The target is a DUF6276 family protein from Halocatena marina.

Target sequence: MTCPDCDSPLVPFFVPTELREYAPDSQRTLAICTQCLSLHPTNQPELDAASDPAFDRISESFPTGEAAVPMALVLGLLKSLALNRSEIEHLLERVERAGADPLLVIDRVGRQGSTQPQWDAARRRHQLEQFLD

Starting binder sequence: SPAKLTKADVDELLSMLDDLLEEMPELGKDIEAVAKAIESAGKSDEDKLEAFRAFRRKHKTPSKALNRLKDRIERFIERKAQ

Backbone model:
């Protein structure tokens, strides 16, 4: 399974019911590109809440547990902050409540990793600091 | 018939709305509403452009991002008229 935008590998994951209102088209299952971080619908009926997505293929230090899926959604929605403003605010709260630092993840993935996001990490970090206050 | 917004046109307009949000974060709710209108599959291109015009009429404070957005919309309207 490869990204239609850049041909890199995709990581499929299940979106928990409580997060679907923040996901593109309220999809039950999505796939995130390991390089450009774009989100794509996927038909993976075997995925469920017990599945463990291979987000370490994005970053070795990618959050685990309850922070993992909300953080993956944030990364994919950052391509347009204006469009996804309210969804990102809610997802960032979920990441923080789960004990992860979303701005640190953005720095590691966008600046220090092997990814090529559709957004500028330094710019997005600055904009998101305004949201977290 | 009016010109259609391509996916590339929508992506460019969303990027310019991100620029405006960075310059004028206090407009966040209004900017988000315009972005969602532009992205909506259920709105005609004319309705999407009217959302921009209404936003411009409501928010006249000078800024670089707002001026660039205004200029881009005017060029798009000129392309439609051809």
């Amino acid at each position: 399974m490869t990204c239609p935008d850049c041909d890199s590998p995709l990581v499929p994951f299940f979106v928990p019911t409580e997060l679907r209102e923040y996901a593109p088209d309220s999809q039950r299952t999505l796939a995130i590109c390991t390089q450009c971080l774009s989100l794509h619908p996927t038909n993976q009926p075997e995925l469920d809440a017990a599945s463990d997505p291979a987000f370490d293929r994005i970053s070795e230090s990618f959050p685990t547990g309850e922070a993992a899926v909300p953080m993956a959604l944030v990364l994919g929605l950052l391509k347009s902050l204006a469009l996804n403003r309210s969804e990102i605010e809610h997802l960032l709260e979920r990441v923080e409540r789960a004990g992860a630092d979303p701005l640190l993840v953005i720095d590691r993935v966008g600046r220090q990793g092997s990814t090529q996001p559709q957004w500028d990490a330094a710019r997005r970090r600055h904009q998101l600091e305004q949201f977290l206050d | 018939s009016p010109a259609k917004l391509t996916k590339a046109d929508v992506d460019e307009l969303l990027s310019m709305l991100d620029d405006l949000l960075e310059e004028m974060p206090e407009l966040g709710k209004d900017i988000e509403a315009v972005a969602k209108a532009i992205e909506s599959a259920g709105k005609s291109d004319e309705d999407k452009l009217e959302a921009f015009r209404a936003f411009r009429r409501k928010h006249k404070t000078p800024s670089k991002a707002l001026n660039r957005l205004k200029d881009r919309i005017e060029r798009f309207i000129e392309r439609k008229a051809q």

All structures and binding effects here are computed predictions, not measurements.

As I read the prediction, F52→M is a non-event for binding. Neither side chain at this helix 3 position keeps contact with the target. Binder I31 now packs against target A82, to no apparent benefit, so the starting design remains the reference, the best design so far.

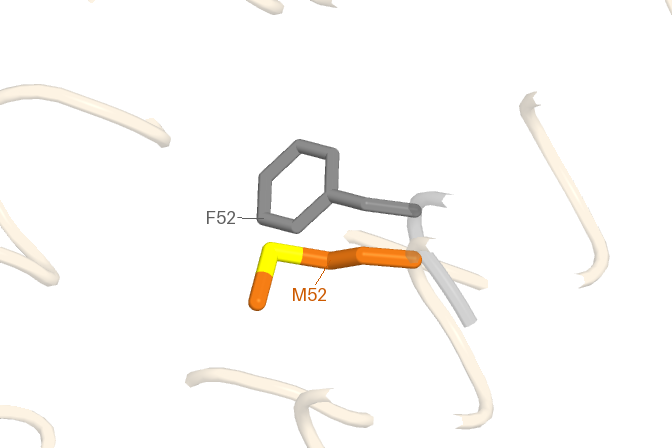
F52→M, with the old side chain in gray and the new in orange; target residues, blue in these close-ups, are too distant to appear. Throughout, dashed lines are the polar contacts of just the one model drawn; the description keeps to bonds found in a majority of the models.

G28→D is a predicted loss for binding. In helix 2, G28 only grazes target R85, whereas aspartate packs against it and forms a salt bridge. However, binder E32 loses its own bridge to R85. The new charge pair may simply displace a better one, and the mutation is dropped.

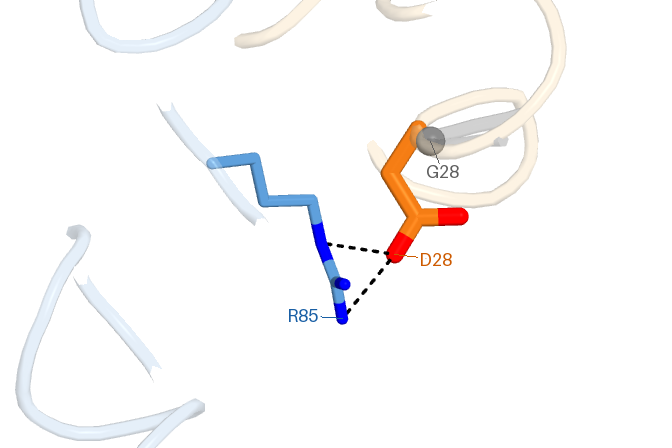
G28→D beside target R85.

L69→A is annotated as affinity-neutral in the prediction. Neither leucine nor alanine at this helix 4 site has a lasting target contact, which may be why the trim is tolerated. The reference is unchanged.

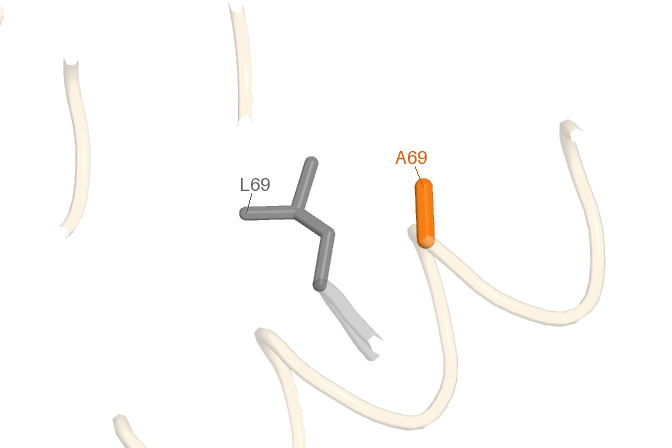
L69→A, with no target residue near enough to draw.

With E22→Y, K29→V and E32→I, predicted affinity falls far below the reference. The mutant has no reliable bound arrangement, so only the old contacts can guide us. E22, in helix 1, pairs with target R123 and rests against Q127. In helix 2, K29 skims target R85, while E32 forms a salt bridge with R85 and hydrogen bonds with S86, including its backbone. Losing both acids plausibly hurts, though the mutations cannot be judged separately.

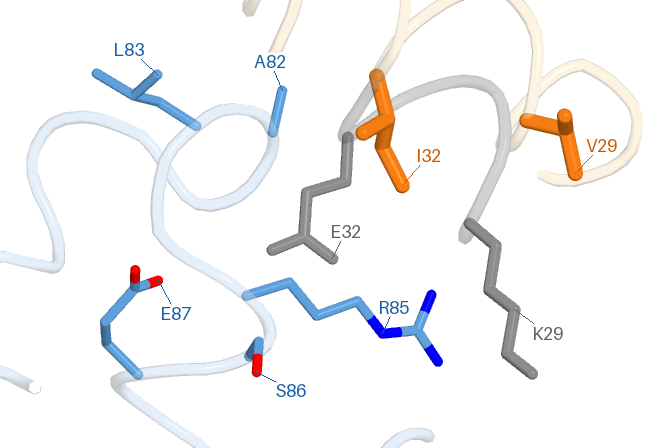
E32→I and K29→V with target A82, L83, R85, S86 and E87.

Against the target, the mutant carrying E22→Q, I31→V and A35→Y is predicted to perform far worse than the reference. It cannot be placed with confidence. Glutamine lacks the charge that E22 offers target R123, and valine shortens a helix 2 residue that hardly reaches target A82. A35 sits against target A82 and L83, where a tyrosine ring may not fit.

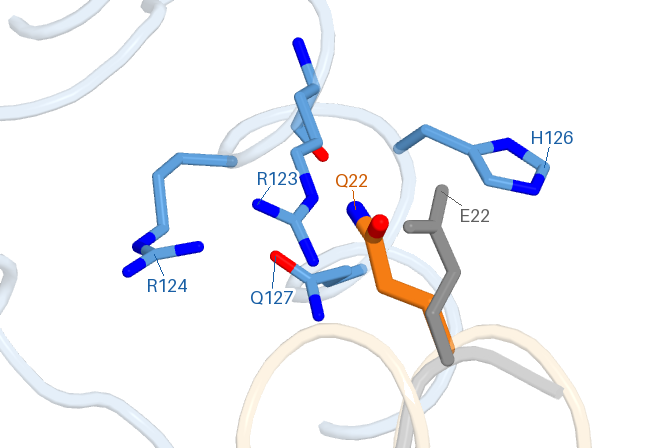
E22→Q laid onto the reference pose, with target R123, R124, H126 and Q127.

Once L14→W, L21→I and E32→R are made, the binder is expected to grip the target far more loosely than the reference does. No dependable complex emerges. The helix 1 leucines L14 and L21 normally pack against target L83 and L81, respectively, and both mutations reshape these hydrophobic contacts. Arginine at 32 would also put a positive charge beside target R85. Any of these could contribute.

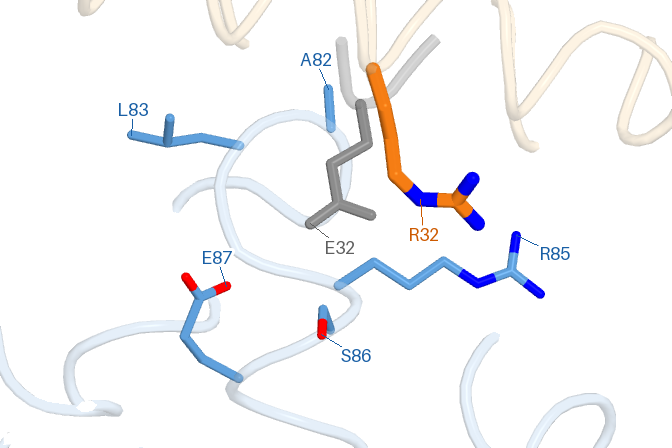
E32→R with target A82, L83, R85, S86 and E87.

The way I see the modelled result, D11→E makes little difference to binding. This helix 1 acid lengthens but still has no regular partner on the target. The starting design stays as the reference.

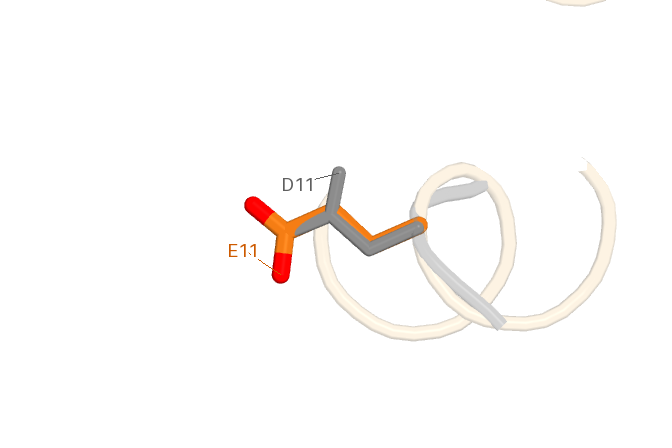
D11→E, with no target residue within drawing range.

Together, E22→D, E32→S and K36→R are a computed loss for binding. D22 keeps the bridge to target R123 and adds a hydrogen bond to Q127. S32 still touches target R85 and bonds to the A82 backbone, but gives up the salt bridge and the S86 bonds. In helix 2, K36 had packed on target L83, hydrogen bonded to its backbone and paired with E87; arginine merely brushes L83. The helix 2 losses seem to outweigh the gains, which also include binder D18 bonding to target Q127 and binder L21 reaching A82.

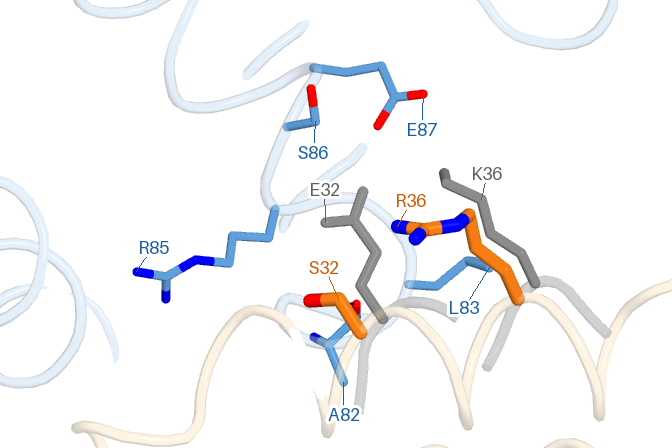
E32→S and K36→R with target A82, L83, R85, S86 and E87.

The predicted annotation for L5→M, D11→E and K29→R is affinity-enhancing. The contacts do not explain why: loop position 5 and helix 1 position 11 stay off the target, and R29 grazes target R85 just as lysine did. D11→E was neutral alone, but no single mutation can be credited. All three are carried forward as the new reference.

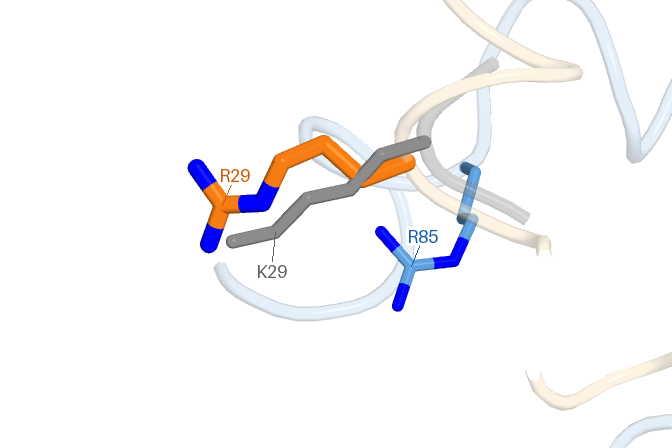
K29→R beside target R85.

For D18→N, I31→M and E39→Y, computed affinity is greatly diminished versus the reference. The binding mode becomes uncertain. D18, in helix 1, normally packs against target S80 and L81, hydrogen bonds to the backbone of L81 and A82, and pairs with R124. Asparagine cannot keep that salt bridge. The helix 2 mutations might also crowd the target, since I31 lies by its A82 and E39 against its L83.

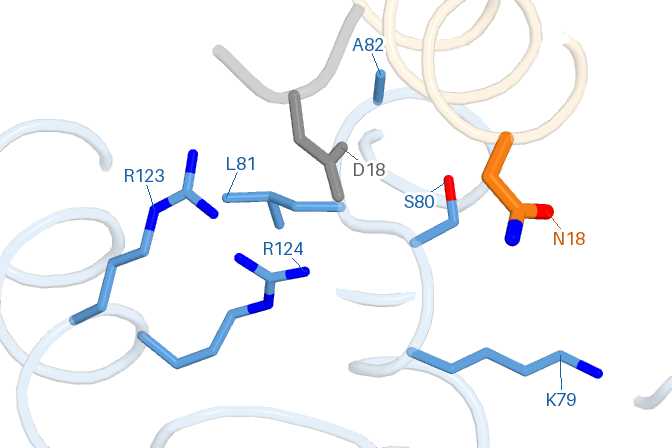
D18→N laid onto the reference pose, with target K79, S80, L81, A82, R123 and R124.

The L14→M, D19→Y and K36→L mutant is predicted to fare much worse against the target than the reference. It has no trustworthy docked structure. Methionine might still cover target L83, but tyrosine cannot replace the salt bridge from helix 1 residue D19 to target R123. Leucine likewise lacks the amine with which K36 engages target E87 and the L83 backbone.

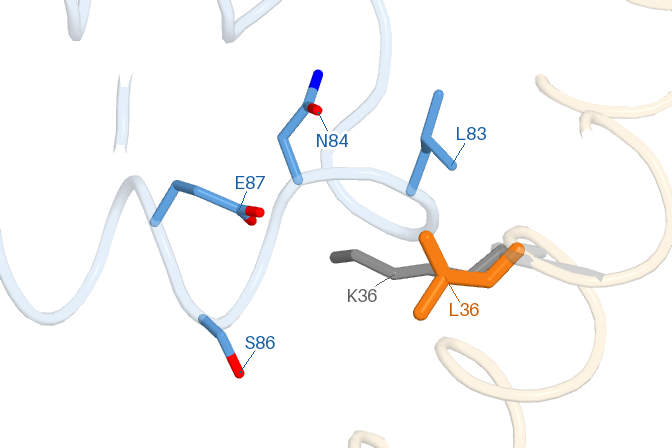
K36→L with target L83, N84, S86 and E87.

With L21→A, G28→L and R29→E in place, the binder's predicted grip is far looser than that of the reference. L21 packs against target L81, A82 and F131 in the reference, and alanine loses them all. L28 reaches target R85 and F131, while E29 still only skims R85. Binder D18 gains a hydrogen bond to target S80 but stops packing on L81, and binder E22 slips off Q127. This suggests that helix 1 is less well seated, and that the new packing at 28 does not compensate.

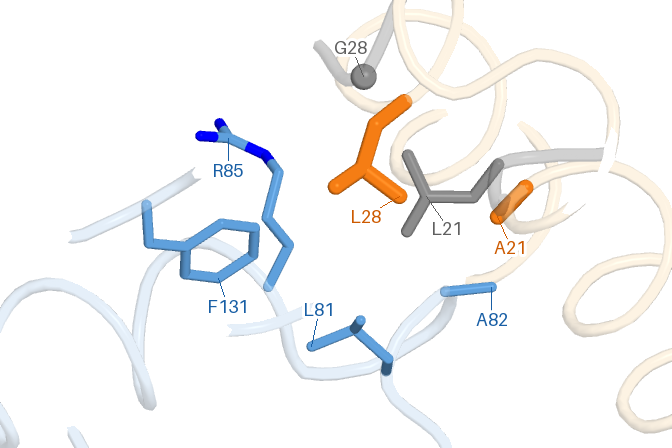
G28→L and L21→A with target L81, A82, R85 and F131.

I read E39→N as a predicted gain for binding. Both side chains pack against target L83 from helix 2, so the contacts leave the gain unexplained. A shorter, uncharged residue may sit more comfortably beside that hydrophobic leucine. N39 joins the reference.

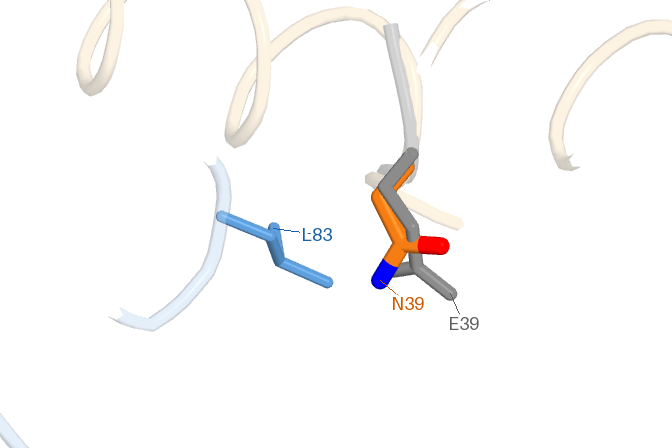
E39→N beside target L83.

G28→I is a large predicted loss for binding. Glycine scarcely touches target R85, yet putting isoleucine here leaves no convincing complex. Aspartate and leucine also appeared at 28 in poorer mutants, the latter alongside other mutations, so this spot may need to stay small.

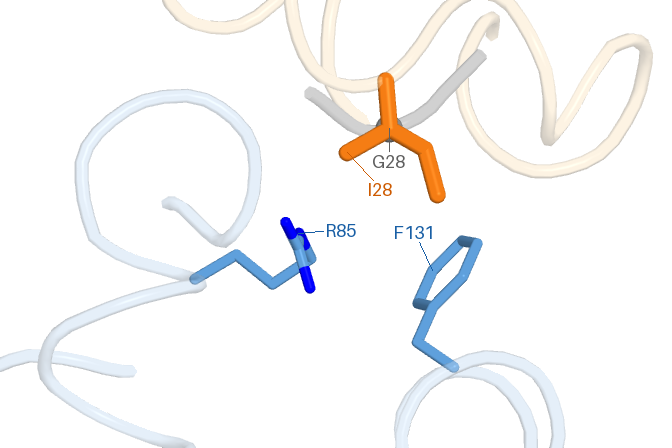
G28→I with target R85 and F131.

E32→N is annotated as strongly affinity-reducing in the prediction. The model no longer settles on a bound position. Asparagine can hydrogen bond, but it is shorter and uncharged. This single mutation suggests that the reach and charge of E32 matter for holding target R85 and S86, despite the like charge of target E87 nearby.

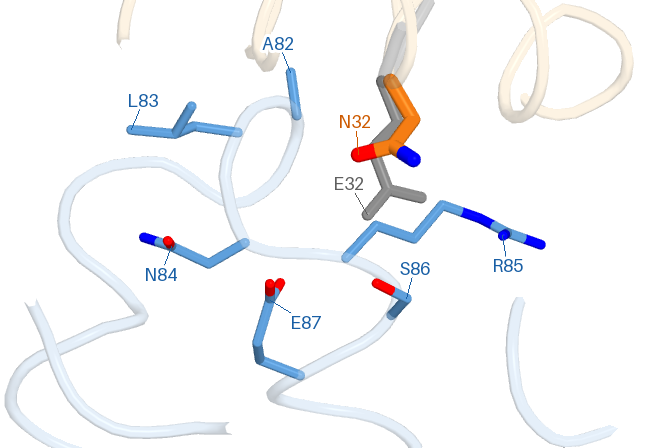
E32→N laid onto the reference pose, with target A82, L83, N84, R85, S86 and E87.

After D18→Y, D19→Q and A35→I, predicted affinity stands far below the reference. The mutant's placement is unresolved. It removes the acids that pair with target R124 and R123, and adds branched bulk where A35 meets target A82 and L83. Lost charge and crowding are both plausible causes.

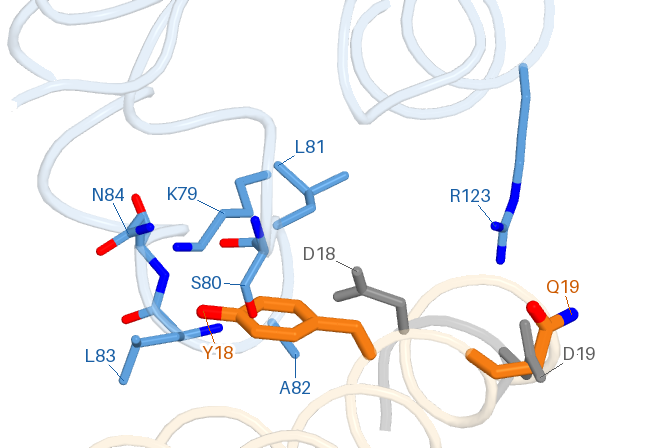
D18→Y and D19→Q laid onto the reference pose, with target K79, S80, L81, A82, L83, N84 and R123.

The mutant with E32→L, A35→R and K36→A is expected to perform far worse against the target than the reference. No credible complex is obtained. Helix 2 gives up the side chains that pair with target R85 and E87, and a long, charged arginine replaces the alanine against target A82 and L83. Their separate effects are unknown.

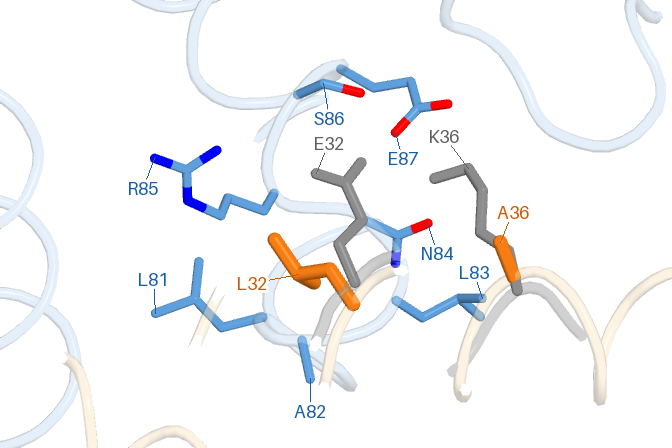
E32→L and K36→A laid onto the reference pose, with target L81, A82, L83, N84, R85, S86 and E87.

The best design carries L5→M, D11→E, K29→R and E39→N. It is predicted to bind far better than the start, with a confidently modelled interface.

Final binder sequence: SPAKMTKADVEELLSMLDDLLEEMPELGRDIEAVAKAINSAGKSDEDKLEAFRAFRRKHKTPSKALNRLKDRIERFIERKAQ

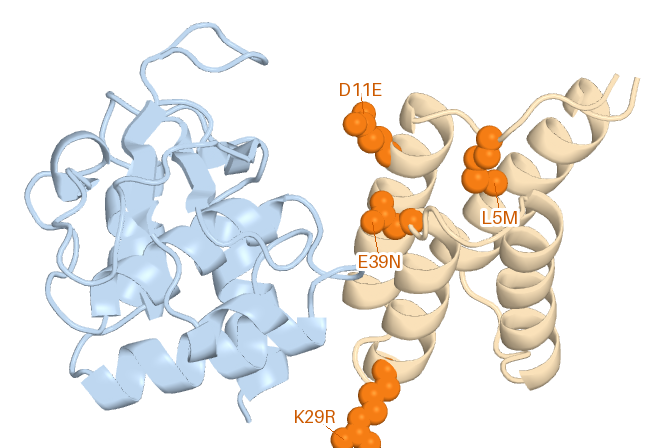
The final complex, with the target in pale blue, the binder in pale orange and the mutated side chains as orange spheres.

The predictions favor a binder whose first two helices hold the target's S80 to N84 loop and the charged residues around it. On helix 1, they favor acids: D18 for the loop backbone and target R124, and D19 and E22 for target R123. Binder L14, L21 and the small A35 supply hydrophobic packing against target L81, A82 and L83. On helix 2, they favor E32 for target R85 and S86, K36 for target E87 and the L83 backbone, and a neutral asparagine at 39 beside L83.

The evidence is clearest for keeping E32, keeping G28 and choosing N39, each tested by single mutation. The other interface preferences are inferred from contacts and combined mutants, and M5, E11 and R29 are supported only as a set. The predictions argue against stripping the paired charges, shrinking L21, enlarging positions 28 or 35, or adding a salt bridge at the expense of an existing one.